A minibinder for a Bacillaceae restriction endonuclease

The surface this binder covers is mostly helical, with aromatic and aliphatic side chains set among lysines, arginines and glutamines. It belongs to a restriction endonuclease from Bacillaceae, and the sequence used may be a single domain of the enzyme.

Target sequence: MGTCELSEREEVEPTVHHLLPKEMGGTFGATANLCIPCHKQIHALYKNAEIAARLTTIPELKEDAQLFRFIKWIRKQPPTKLIKIKKSNDRKRKR

The binder has 63 residues in three helices, the first two of which face the target.

Starting sequence: MSKEEAKKKLFQLMTALLDAYEKGKVSNEDANRVVKLIWEALDSEDIEKKAEAVEEVLERILQ

Predicted structure:
Amino acid sequence: MGTCELSEREEVEPTVHHLLPKEMGGTFGATANLCIPCHKQIHALYKNAEIAARLTTIPELKEDAQLFRFIKWIRKQPPTKLIKIKKSNDRKRKR
Amino acid sequence: MSKEEAKKKLFQLMTALLDAYEKGKVSNEDANRVVKLIWEALDSEDIEKKAEAVEEVLERILQ
Repeated sequence: MGTCELSEREEVEPTVHHLLPKEMGGTFGATANLCIPCHKQIHALYKNAEIAARLTTIPELKEDAQLFRFIKWIRKQPPTKLIKIKKSNDRKRKR
Repeated sequence: MSKEEAKKKLFQLMTALLDAYEKGKVSNEDANRVVKLIWEALDSEDIEKKAEAVEEVLERILQ
């Protein structure tokens, strides 16, 4: 358990988000620990190219209008409230 | 509607939902439900049909 660097919620399961997506060359670059909902929202809204172009830092992510609204909402939610990815199969965590 | 139009609609529905929640017009449980529906639609091959379904659900909640 840890703290989400985007929503700042505590006692959440952290996932590792590469601030420059690995597909765009960020494999060895900076990362952030994000709760599952924040990590999913970023990739639900934005493709890796868009992330690489303008959303490569925590301040940039927090300033994005769509993410800002989501962050305000998720901060009011319990750490385990949102359901995991629809197919909760351990073998297919990211596609 | 096209798949790209469906995606834009789902973004708009997410914004509308979260704004309504902030204004107290949607319960916490309904907001969670609709967020999940939006995520499922964005990941679906049937995104066009699911976007319409999510819109109908949100409209019913907001009346």

Nothing here is measured in a laboratory: every structure and every outcome comes from computational prediction. Each round applies substitutions to the baseline, meaning the best design so far, and is compared with it.

Round 1 combines Lys7Tyr in the binder's first helix with Asn28Leu in its second. Lys7 grazes target Ala44, Leu45 and Lys47, while Asn28 hydrogen-bonds to target Gln77. The variant ranks far lower and is dropped. It has no reliable placement on the target, so contacts cannot show which substitution is responsible.

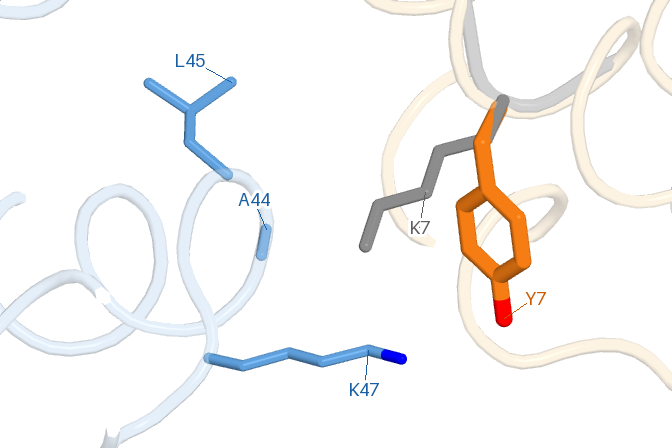
Lys7Tyr laid onto the baseline pose, with the old side chain gray, the new one orange, and target Ala44, Leu45 and Lys47 blue. Each close-up shows one of several predicted models, with close polar atoms joined by dashes; the description keeps to bonds found in a majority of the models.

Round 2 tries Leu18Gln and Asn32Ala. Leu18, in the first helix, rests against target Arg69, Phe70 and Trp73; Asn32, in the second, touches target Trp73 and Leu82 and hydrogen-bonds to Gln77. The ranking hardly moves, and the baseline stays. Ala32 keeps only Trp73, while Gln18 touches Arg69 and hydrogen-bonds to the backbone of target Gln66, which may offset the lost contacts.

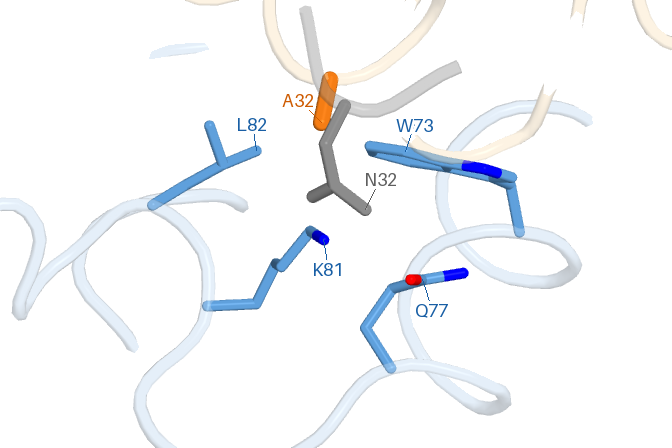
Asn32Ala beside target Trp73, Gln77, Lys81 and Leu82.

Round 3 pairs Leu18Asn, at the same site on target Arg69, Phe70 and Trp73, with Glu40Leu, at a second-helix position lacking a steady partner. The modelled interface deteriorates sharply, leaving no dependable pose. Asparagine is shorter than glutamine and may give up leucine's packing without reaching a compensating hydrogen bond, though Glu40Leu could contribute.

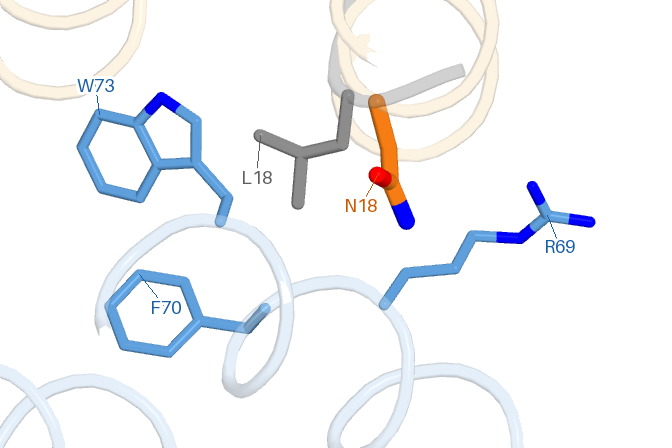
Leu18Asn overlaid on the baseline pose, near target Arg69, Phe70 and Trp73.

In round 4, Phe11Leu changes a first-helix residue lying on target Leu45, and Ala31Leu a second-helix residue lying on target Trp73. The modelled interaction gets much weaker, and the binder's position becomes uncertain. One plausible cause is that leucine crowds Trp73 where only a methyl group sat before.

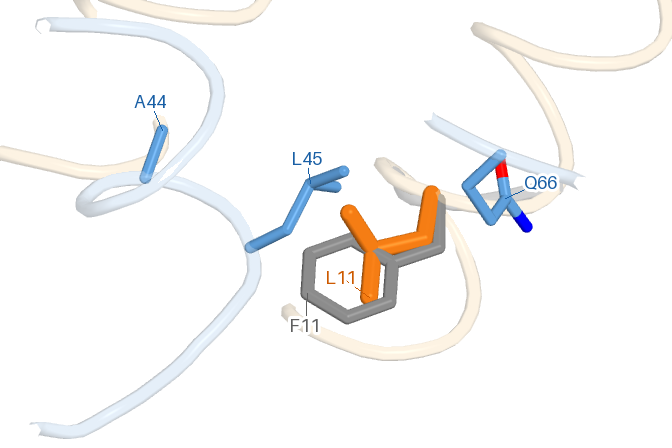
Phe11Leu on the baseline pose, with target Ala44, Leu45 and Gln66.

Round 5 makes Glu40Ala and, in the third helix, Lys50Gly. Neither original residue holds a steady target contact. The variant ranks about level and is not kept. The replacements also stay out of the interface, which probably explains the indifference.

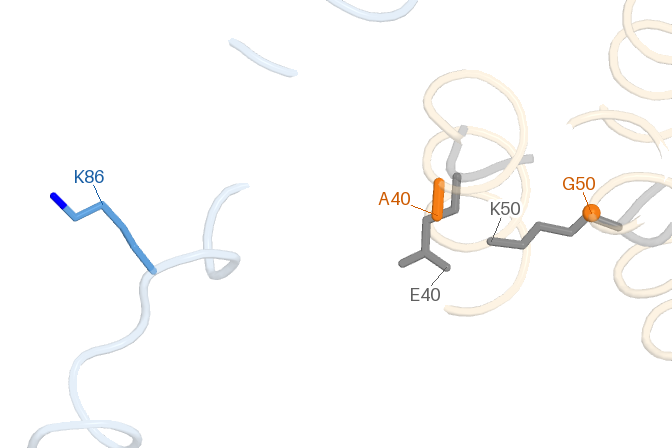
Glu40Ala and Lys50Gly, shown with target Lys86.

Round 6 brings Met14Lys and Asp19Trp into the first helix. Met14 brushes target Gln41, and Asp19 forms a salt bridge with target Arg69. The design falls far down the ranking and cannot be placed with confidence. Removing an acid while adding a lysine may suit this positively charged surface poorly.

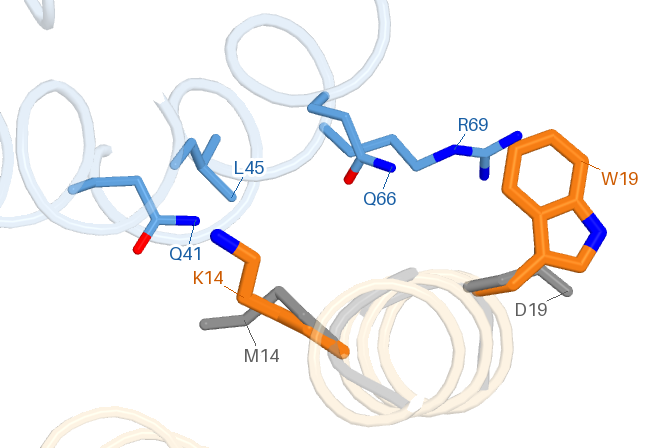
Met14Lys and Asp19Trp on the baseline pose, with target Gln41, Leu45, Gln66 and Arg69.

Round 7 combines Lys7Leu, Phe11Tyr, Asp19Thr and Tyr21Phe. The old residues respectively skim the area around target Lys47, touch Leu45, pair with Arg69 and lean on Trp73. The modelled interaction is far weaker. No trustworthy pose emerges, so the loss of the acid at binder position 19 is only one candidate explanation.

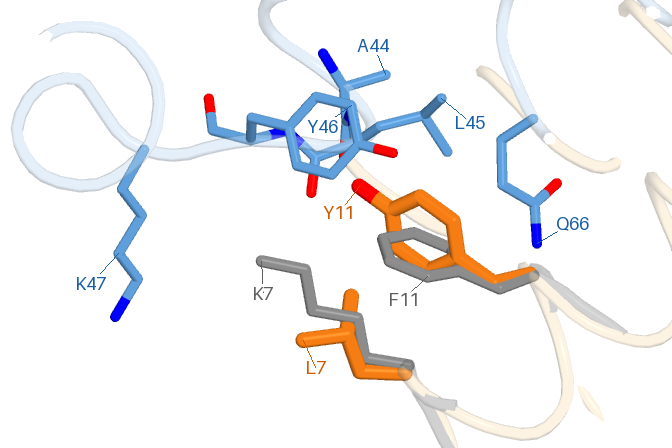
Phe11Tyr and Lys7Leu on the baseline pose, near target Ala44, Leu45, Tyr46 and Lys47.

Round 8 applies Leu18Gln, Ala31Asn, Asn32Leu and Lys50Glu. The first three original residues all touch target Trp73, with Asn32 also bonding to target Gln77; Lys50 has no steady partner. This variant ranks far below the baseline, with its placement unresolved. Since Gln18 is tolerated in round 2, suspicion leans toward extra bulk at 31 or the lost polar group at 32.

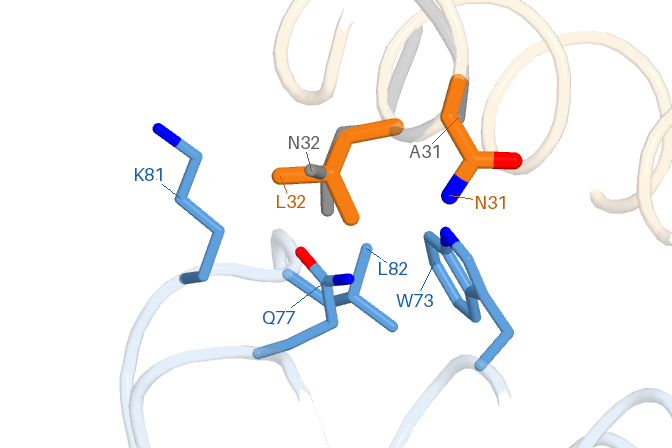
Asn32Leu and Ala31Asn on the baseline pose, by target Trp73, Gln77, Lys81 and Leu82.

Round 9 makes Ala31Ser and Asn32Gln, where alanine touches target Trp73 and asparagine meets target Trp73, Gln77 and Leu82. The modelled interface improves, and both substitutions enter the baseline. Ser31 still lies against Trp73 and now hydrogen-bonds to it, while Gln32 keeps the Gln77 bond and adds packing there. A small hydroxyl and a longer amide seem to fit this spot, though their shares cannot be separated.

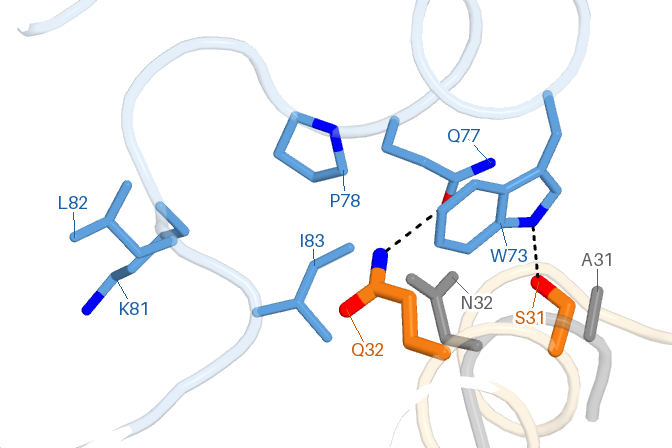
Asn32Gln and Ala31Ser among target Trp73, Gln77, Lys81 and Leu82.

Round 10 tests Phe11Tyr with Ser31Pro. Phe11 now touches target Ala44 and Leu45, and Ser31 bonds to target Trp73. The ranking drops steeply, and no pose is reliable. Proline removes the hydroxyl and tends to disrupt helices, but Tyr11, also present in round 7, may share the blame.

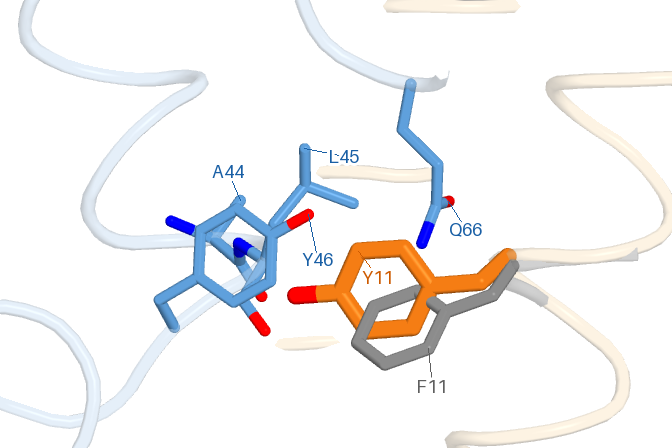
Phe11Tyr overlaid on the baseline pose, with target Ala44, Leu45, Tyr46 and Gln66.

Round 11 introduces Lys7Met, Asp19Gln, Trp39Val and Asp43Trp. Lys7 and Asp43 make only glancing contact, and Asp19 pairs with target Arg69. Trp39, in the second helix, lies against target Pro37, Lys40, Phe70 and Ile83 and hydrogen-bonds to Gln41. The modelled interface deteriorates badly, with no settled placement. Valine probably cannot fill the space of the indole ring, although the other substitutions cloud that reading.

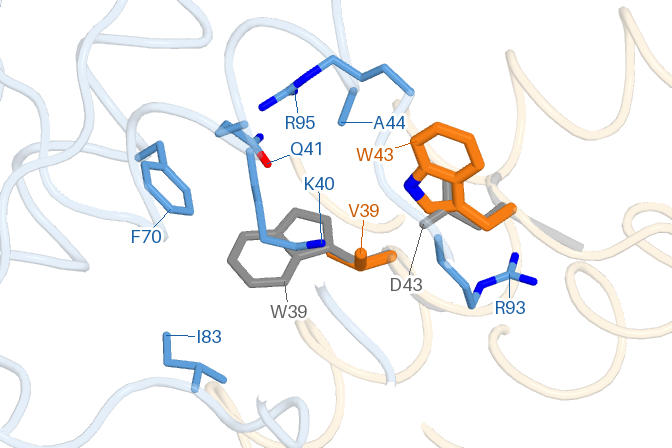
Trp39Val and Asp43Trp on the baseline pose, near target Lys40, Gln41, Phe70 and Ile83.

Round 12 makes Leu18Gly and Asp19Gly, replacing the leucine on target Arg69, Phe70 and Trp73 and the acid paired with Arg69. The modelled interaction weakens greatly, and the pose is uncertain. Adjacent glycines offer no side chains and likely loosen the first helix too.

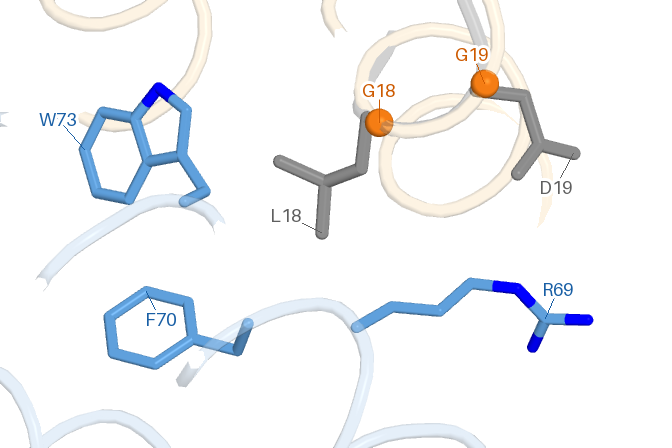
Leu18Gly and Asp19Gly on the baseline pose, facing target Arg69, Phe70 and Trp73.

Round 13 pairs Lys7Met with Glu22Asp, both in the first helix. Lys7 lightly touches target Ala44 and Lys47, and Glu22 forms a salt bridge with target Lys72. The variant ranks higher and becomes the baseline. Met7 has no steady contact, whereas Asp22 pairs with both Lys72 and Lys76 of the target. The shorter acid is the likelier contributor, but it is not tested alone.

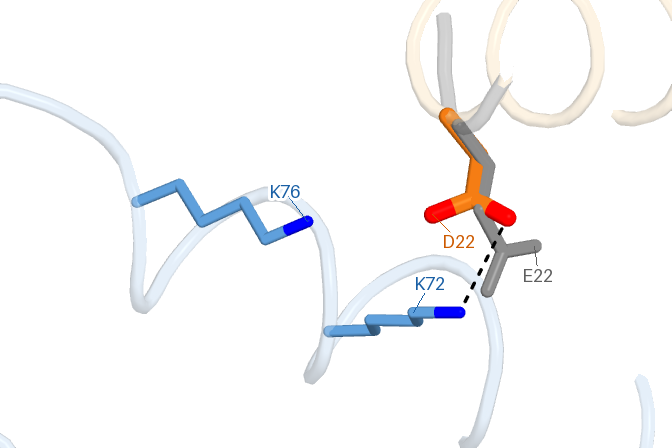
Glu22Asp with target Lys72 and Lys76.

Round 14 exchanges acids in the second helix through Glu40Asp and Asp43Glu; neither residue steadily touches the target in this baseline. The modelled interaction is essentially unchanged, so neither is kept. Glu43 does reach target Lys40, but an exposed salt bridge may add little when water competes for both charges.

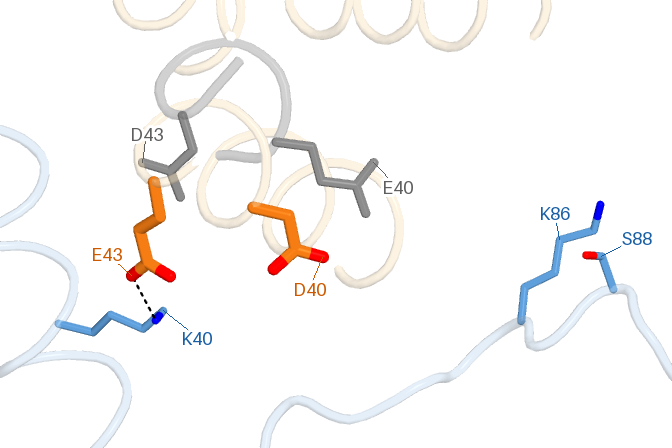
Asp43Glu and Glu40Asp with target Lys40, Lys86 and Ser88.

Round 15 combines Thr15Met, Tyr21Trp, Lys23Ala and Lys36Glu. Thr15 touches target Arg69, and Tyr21 lies on target Trp73 and Lys76 while bonding to Gln77. Lys23 has no steady partner, and Lys36 hydrogen-bonds to the backbone of target Leu82. The design ranks lower and is set aside. Met15 moves onto target Gln66, Trp21 covers target Lys72, Trp73 and Lys76, and Glu36 touches target Leu82 and Ile85. The hydrogen bonds from 21 and 36 vanish, but polar contacts appear elsewhere, leaving the decline without a clear explanation.

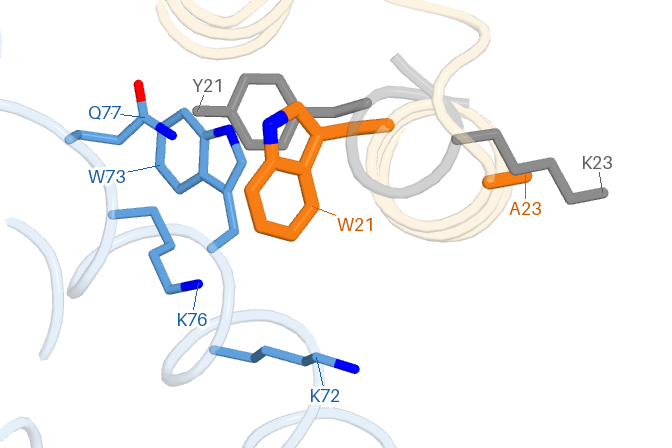
Tyr21Trp and Lys23Ala with target Lys72, Trp73, Lys76 and Gln77.

Round 16 repeats Tyr21Trp and Lys36Glu, now with Met7Arg and Phe11Ile. Tyr21 and Lys36 start with the contacts just described, Met7 has no steady partner, and Phe11 rests on target Ala44 and Leu45. The modelled interaction gets stronger, and all four carry forward. Arg7 hydrogen-bonds to the backbone of Leu45 and lies along target Lys47 despite their like charges. Ile11 keeps Leu45, Trp21 sits as in round 15, and Glu36 touches target Leu82. Arginine's reach may help anchor this end of the helix, though the gain belongs to the group.

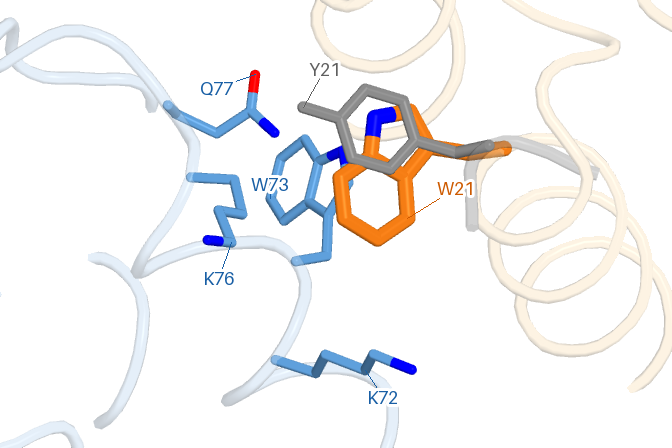
Tyr21Trp beside target Lys72, Trp73, Lys76 and Gln77.

Round 17 tries Thr15Met with Asn28Asp. Here Thr15 bonds to target Gln66 and touches Arg69, while Asn28 bonds to target Gln77 and the backbone of Lys76. The pair ranks higher and joins the baseline. Those hydrogen bonds are lost, with Met15 simply resting on Gln66 and Asp28 on Gln77, so the contacts do not readily explain the gain. Extra negative charge near the target's lysines may help. Of round 15's substitutions, only Lys23Ala has not reappeared in an improvement, which points to it or to the different background for that decline.

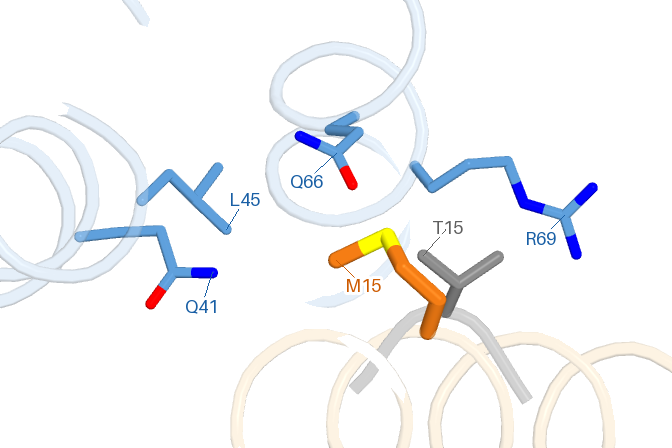
Thr15Met among target Gln41, Leu45, Gln66 and Arg69.

Round 18 makes Ala16Glu in the first helix and Val54Thr in the third, both at positions without steady target contact. The ranking holds about even, and the baseline stands. Neither new side chain engages the target, probably the reason so little changes.

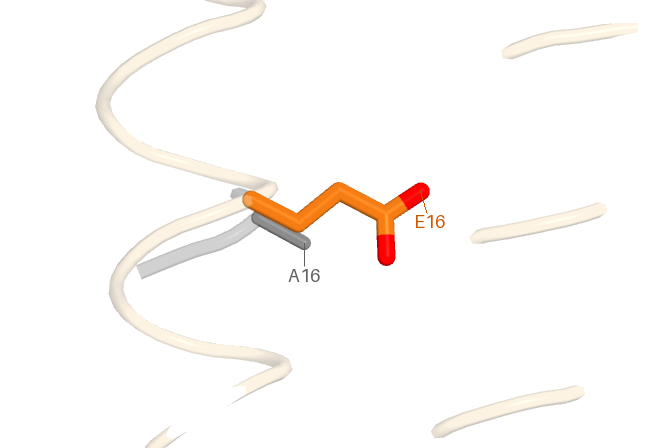
Ala16Glu, with no target residue near enough to draw.

Round 19 combines Asp28Glu and Trp39Met. Asp28 touches target Gln77, while Trp39 lies against target Pro37, Lys40, Phe70 and Leu82 and bonds to Gln41. The modelled interface deteriorates severely. Glu28 scarcely meets Gln77, and Met39 touches target Lys40, Phe70 and Ile85 but loses Pro37, Leu82 and the hydrogen bond. Binder Glu4 and Arg7 also lose their contacts with target Lys47. Together with round 11, this suggests the site needs tryptophan's broad ring and its hydrogen-bond donor.

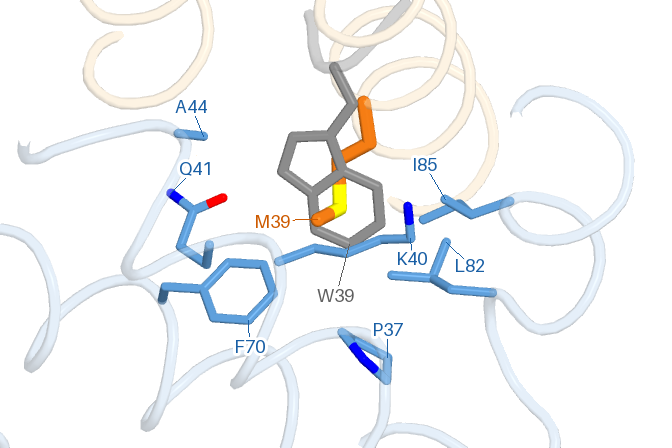
Trp39Met with target Pro37, Lys40, Gln41, Phe70, Leu82 and Ile85.

The best design is the baseline from round 17, which ranks far above the start and has a confidently predicted interface. Its net substitutions are Lys7Arg, Phe11Ile, Thr15Met, Tyr21Trp, Glu22Asp, Asn28Asp, Ala31Ser, Asn32Gln and Lys36Glu.

Final sequence: MSKEEARKKLIQLMMALLDAWDKGKVSDEDSQRVVELIWEALDSEDIEKKAEAVEEVLERILQ

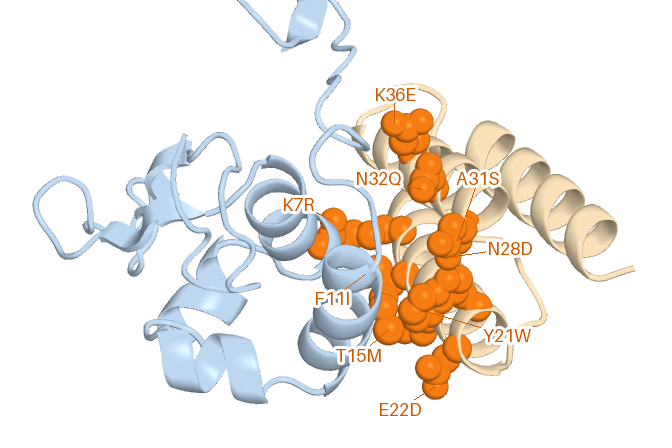
The whole final complex, with the target pale blue, the binder pale orange and the side chains that differ from the start as orange spheres.

The predictions favor a binder that surrounds target Trp73 and sets a tryptophan of its own, Trp39, against target Pro37, Lys40, Gln41 and Phe70. Around Trp73, the preferred binder residues are nonpolar Leu18 and Val35, a large aromatic at 21, a small serine at 31, and a glutamine at 32 that hydrogen-bonds to target Gln77. Acids at binder positions 19 and 22 complement target Arg69 and Lys72. At the other end of the first helix, the favored design meets target Leu45 with a nonpolar residue at 11 and a backbone hydrogen bond from Arg7, while Met15 covers target Gln66.

The predictions disfavor designs that shrink binder Trp39, put a larger residue or proline at 31, place asparagine or glycine at 18, use tyrosine or leucine at 11, or remove the acid at 19. Each of these warnings rests on combined substitutions, so the individual causes remain inferences. Changes confined to positions without steady target contact leave the predicted interaction about where it is.